# Mutating a helical minibinder against a Roseovarius DUF6455 protein

The starting design was a 90-residue minibinder that lay with its first two helices across a mostly helical target, a DUF6455 domain-containing protein from Roseovarius.

Target sequence, possibly one domain of the protein: MPPLGDMRRHYWLVLDMARLAGVDLVAAFRDGRIDNKSWAAMVASCRMCGDVEACKDCLQDRSVGGEPPSGCRNRAKFTWLREEQKATIS

Starting design: GPEEEKAKLAEEIAGLKLRIASLGRKTKAAVKNKDKAAMKETLSNLKFNQELLKSYIKDLKDSDNEEAKAILRSLSRDVNSYIKRIEKAA

In silico complex, binder last:
Amino acid sequence: MPPLGDMRRHYWLVLDMARLAGVDLVAAFRDGRIDNKSWAAMVASCRMCGDVEACKDCLQDRSVGGEPPSGCRNRAKFTWLREEQKATIS
Amino acid sequence: GPEEEKAKLAEEIAGLKLRIASLGRKTKAAVKNKDKAAMKETLSNLKFNQELLKSYIKDLKDSDNEEAKAILRSLSRDVNSYIKRIEKAA
């Protein structure tokens, strides 16, 4: 099993990838849409990622509303949170 | 830019404050109710944030952002206190 990635680096990647996907994770927690277990799971999943370079390439685009790479373990979670967020805002 | 980095750090800290406050409330409830399952889950989440805070404090040790450093150290003390409280009750 490869060693897990740095905690803060992957925390940052989760925040940046959520931002790319149009998701405000802080607001999601404040609103009760995710909890501490969900947050820890997202970071742990990101730390197990085998393709950080695909993530970095995707983040270089910096566009809001982009799509996480297909190999992102958090892709489905970000999609779900984005759709929930859109329903609340509109 | 430096303003963007400062804004990102503030967002990271705001999220940490919310999650750690939530974990404090969960610690108190789990101990009061002698709920061993909740203690185990809360301890796991506390240890996640303990590791994350250690990484922040290490990364920011040379930063001139004294407000952020003070908040992060305070949050670290809170997390350590909650861990000790669960361990004493378990």

The binder's helix 1 ran from the target's R8, Y11 and W12 toward F29, R30 and N36. Helix 2 covered the target's M7, A40 and V43 and also reached R8 and Y11. All structures and changes in binding here were computed, and none was measured. Each mutant was built on the parent, the best design up to that point, and compared with it.

## The aromatic residues of helix 2

Y56F removed the hydroxyl from a binder tyrosine that packed against the target's R8 and Y11. Computed binding stayed about level, and the parent was kept. The phenylalanine touched the same residues, which suggested that the ring mattered more than the hydroxyl.

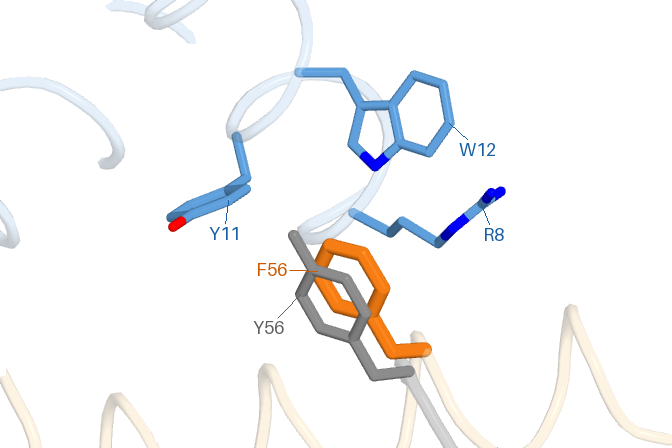
Y56F beside the target's R8, Y11 and W12, with the old side chain in gray, the new one in orange and target residues in blue. Each close-up shows one of several predicted models, with close polar atoms joined by dashes; the text goes by what most predictions agree on, which may be fewer bonds.

F48D put a short, charged side chain in place of the ring that rested on the target's M7, A40 and V43. The mutant was expected to be a weaker binder and was set aside. It could not be placed reliably on the target, probably because aspartate is too small and too polar to cover this hydrophobic patch.

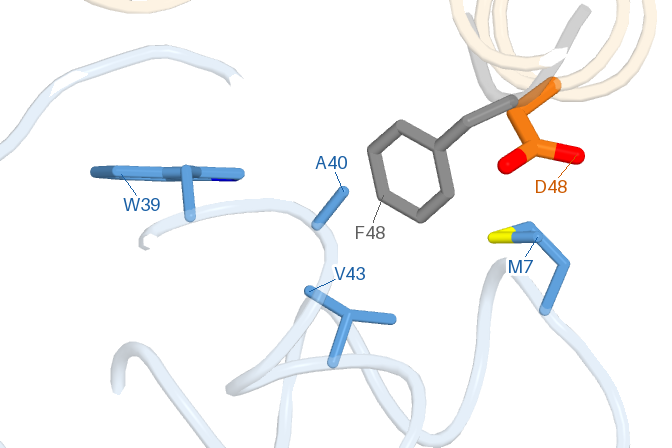
F48D with the target's M7, W39, A40 and V43.

## Facing the target's aromatic side chains

R19L replaced a binder arginine that hydrogen-bonded to the target's Y11, lay against Y11, F29 and W39, and made a backbone hydrogen bond with N36. Computed binding went up, and this mutant became the parent. Leucine kept the F29, W39 and N36 contacts but let go of Y11, which now packed against the binder's L16 and formed a backbone hydrogen bond with E12. A compact hydrocarbon probably suited these aromatic surroundings better than a long side chain with a charge to bury.

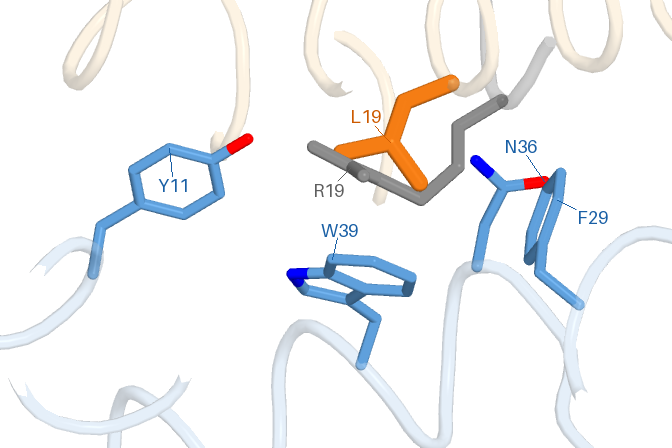
R19L among the target's Y11, F29, N36 and W39.

E12M took the charge from a binder glutamate that formed a salt bridge with the target's R8, packed against Y11 and W12, and shared that backbone bond with Y11. The modelled interaction got much weaker, so E12 stayed. No dependable pose emerged. Methionine can pack against rings but cannot pair with arginine, so the lost salt bridge was a likely cause.

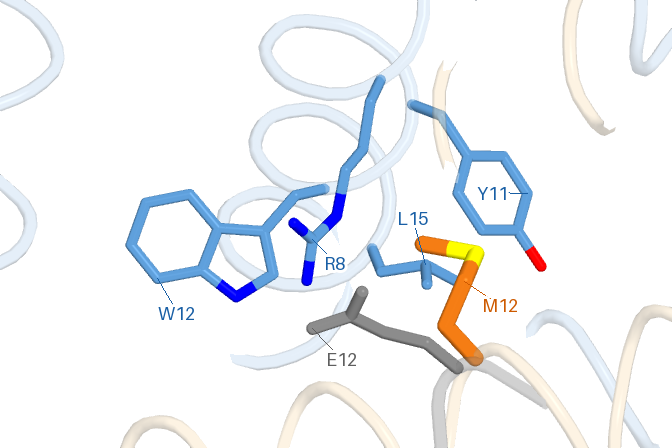
E12M laid onto the parent's pose, with the target's R8, Y11, W12 and L15.

E12R reversed the charge of the same glutamate, the partner of the target's R8. It was expected to hurt badly and was dropped. The binder's position was again uncertain. Arginine would both forfeit the salt bridge and bring a positive charge toward R8.

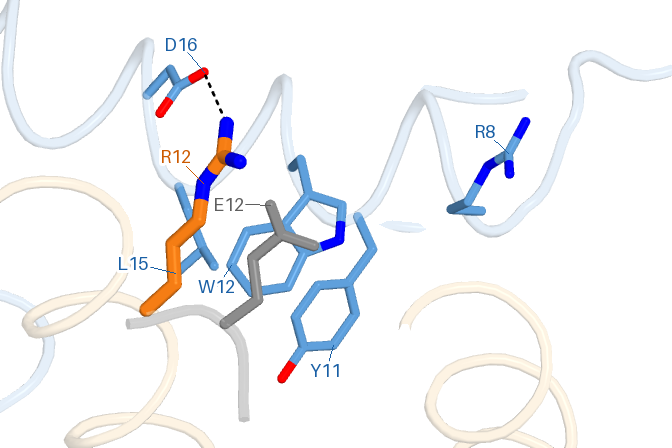
E12R near the target's R8, Y11, W12, L15 and D16.

## Around the target's M7, Y11 and N36

L52M exchanged a branched side chain for a longer, more flexible one where the binder met the target's M7 and Y11. Computed binding went down sharply, and leucine was retained. With no trustworthy pose, the cause stayed open. Both residues are hydrophobic, so shape may have mattered here.

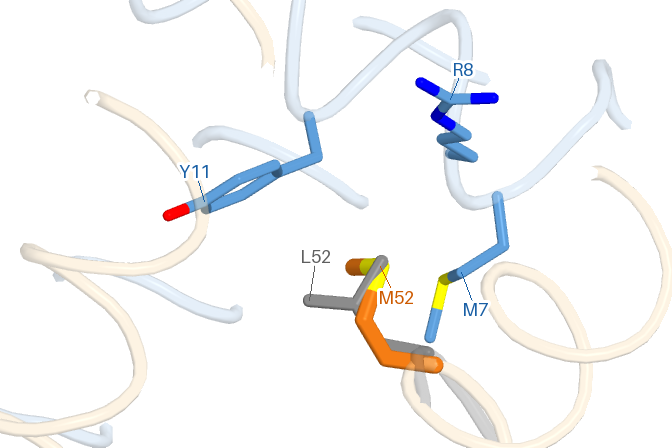
L52M laid onto the parent's pose, with the target's M7, R8 and Y11.

S22N enlarged a binder serine that touched the target's F29 and, in this parent, hydrogen-bonded to N36. The modelled interaction was essentially unchanged, and the parent stood. Asparagine made the same contacts, as a small polar substitute might, although the binder's L19 lost its backbone bond with N36.

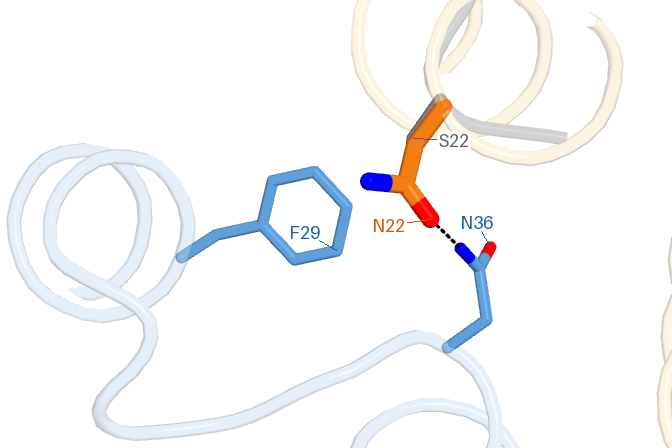
S22N next to the target's F29 and N36.

Y56H put a smaller, more polar ring in place of the binder tyrosine lying on the target's R8 and Y11. This was expected to hurt, and it was not kept. The binder adopted a different pose, with the histidine against the target's N36. Histidine may have offered too little hydrophobic surface to hold the original arrangement.

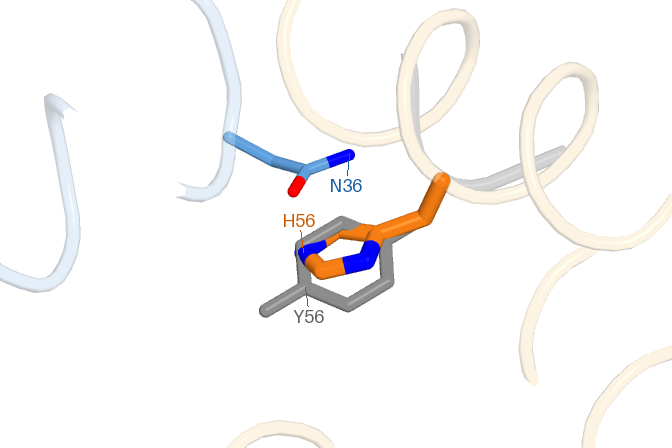
Y56H with the target's N36, the parent binder laid onto the mutant's pose.

F48R placed a long, positive side chain where the binder's ring covered the target's M7, A40 and V43. The result was expected to be a far weaker binder, so F48 remained. Like the aspartate mutant, it had no well-defined pose. The patch appeared to reject charge of either sign, though both mutants had also lost the ring.

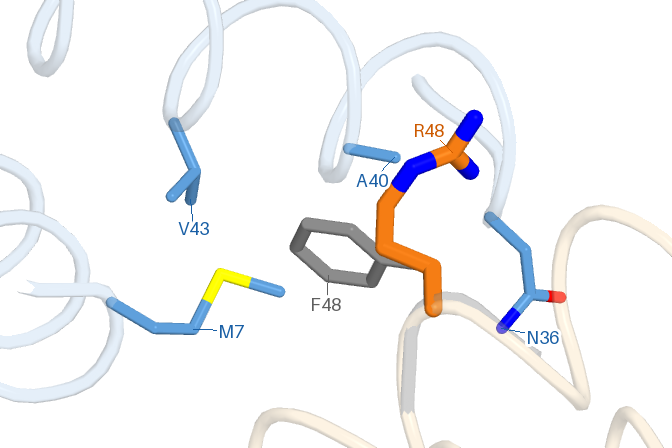
F48R laid onto the parent's pose, with the target's M7, N36, A40 and V43.

L19K returned a positive charge to the binder position that packed against the target's F29 and W39 and made a backbone bond with N36. Computed binding went down, and leucine stayed. Lysine lay against F29, N36 and W39 but lacked the backbone bond. With both lysine and arginine trailing leucine, this site seemed to prefer an uncharged, hydrophobic side chain.

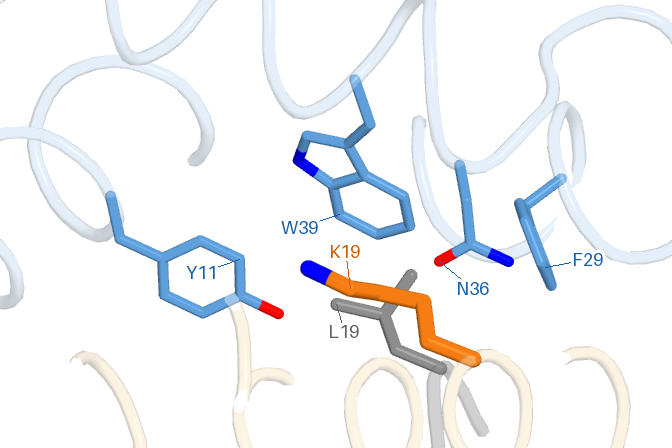
L19K among the target's Y11, F29, N36 and W39.

Y56F was then made on the parent carrying R19L, where the tyrosine still rested on the target's R8 and Y11. The modelled interaction got much stronger, and the double mutant became the parent. Phenylalanine kept the same partners. Elsewhere, the binder's E11 gained packing against the target's W12 and its L18 against V26, while E51 drew away from the target's M7 and R47. These shifts did not clearly explain so large a gain. Because the same mutation had been neutral in the starting design, its benefit may have depended on the way R19L rearranged the contacts around Y11.

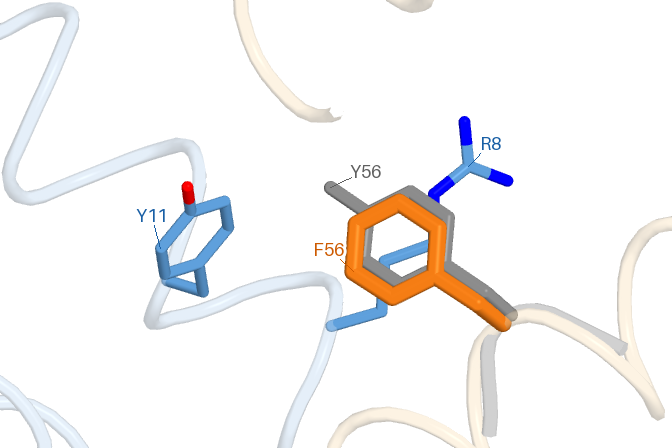
Y56F against the target's R8 and Y11.

## The target's N36, R8 and their neighbors

N45L swapped a polar binder side chain touching the target's N36 for a hydrophobic one of similar size. Computed binding barely moved, and the mutation was not carried forward. Leucine reached the target's K37 as well as N36, and the binder's E41 formed a salt bridge with K37, while L18 lost V26. Extra contact along this polar stretch apparently brought no net benefit.

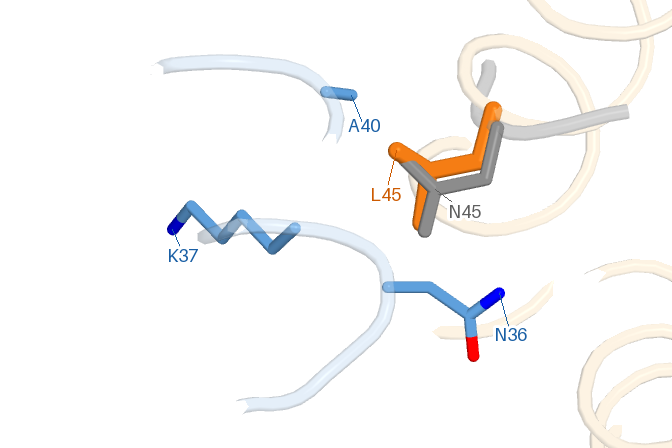
N45L near the target's N36, K37 and A40.

K8M neutralized a binder lysine that packed against the target's W12 and sat near the like-charged R8. It was expected neither to help nor to hurt, leaving the parent in place. Methionine kept the W12 contact without the charge, so any repulsion had probably been mild.

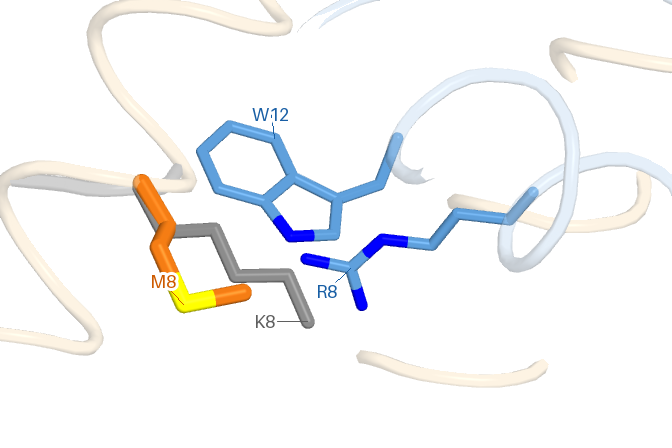
K8M beside the target's R8 and W12.

E12R was repeated on the double mutant, whose glutamate still paired with the target's R8 and contacted Y11 and W12. Once more, computed binding fell steeply and E12 was kept. The pose was unresolved, suggesting that Y56F had not eased the need for an acidic partner for R8.

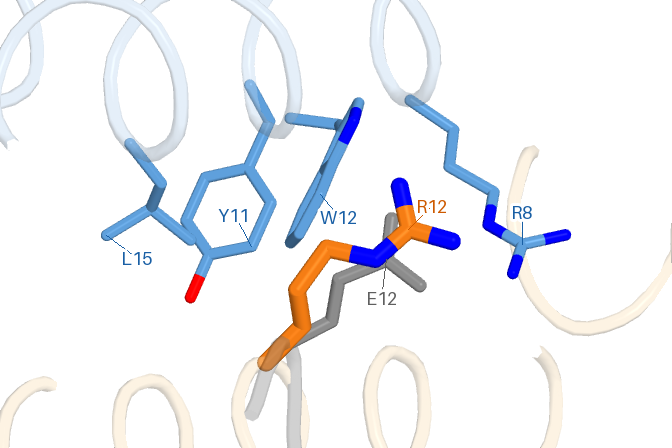
E12R laid onto the parent's pose, with the target's R8, Y11, W12 and L15.

E51Q turned a binder glutamate that only grazed the target's M7 into its neutral amide. The modelled interaction held steady, and the parent was unchanged. Glutamine packed more fully against M7, but this peripheral position seemed to contribute little either way.

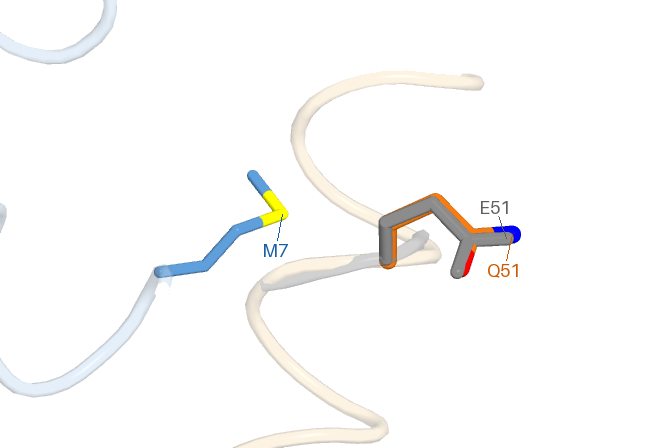
E51Q next to the target's M7.

S22N was also made on the double mutant, where the serine touched the target's F29 and hydrogen-bonded to N36. Computed binding was again about the same, so serine stayed. Asparagine reproduced both interactions, and either polar residue appeared adequate.

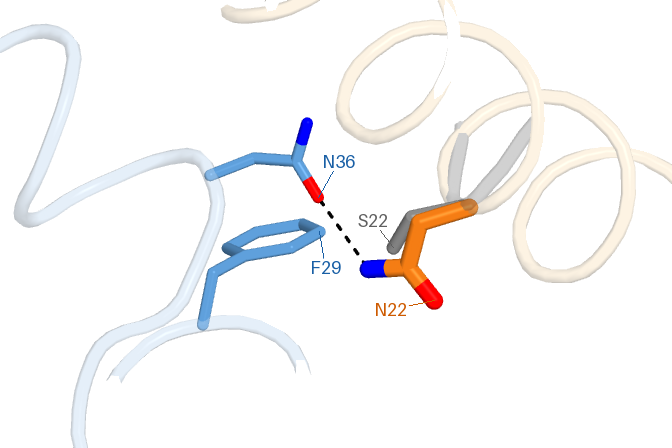
S22N with the target's F29 and N36.

## What the target wants from a binder

The best design carried R19L and Y56F. It had a confidently modelled interface and was expected to be a much stronger binder than the starting design.

Final design: GPEEEKAKLAEEIAGLKLLIASLGRKTKAAVKNKDKAAMKETLSNLKFNQELLKSFIKDLKDSDNEEAKAILRSLSRDVNSYIKRIEKAA

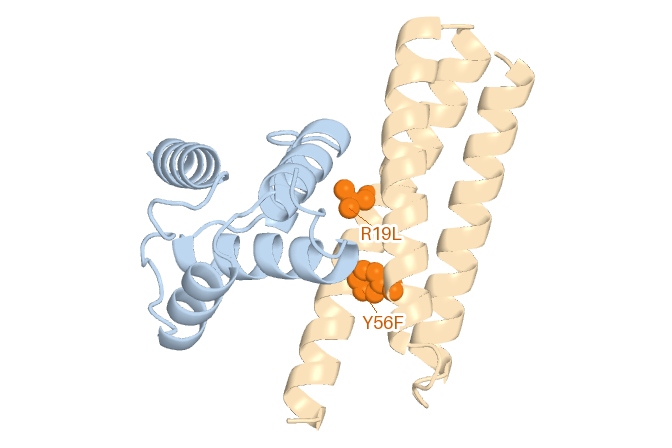
The whole final complex, with the target in pale blue, the binder in pale orange and the side chains that differ from the start as orange spheres.

The predictions favored hydrophobic packing anchored by a charge pair. On the binder's helix 1, that meant glutamate at position 12 to meet the target's R8, and leucine at 19 against F29 and W39. On helix 2, it meant phenylalanine at 48 over the target's M7, A40 and V43, leucine at 52 against M7 and Y11, and phenylalanine at 56 on R8 and Y11. That last choice surpassed tyrosine only with L19 present, so a neutral mutation can be worth retesting after a nearby change.

Binder positions 8, 22, 45 and 51 tolerated the substitutions tried, with no predicted gain. The predictions argued against losing the acid at 12, placing charge at 19 or 48, and using histidine at 56 or even the similarly hydrophobic methionine at 52.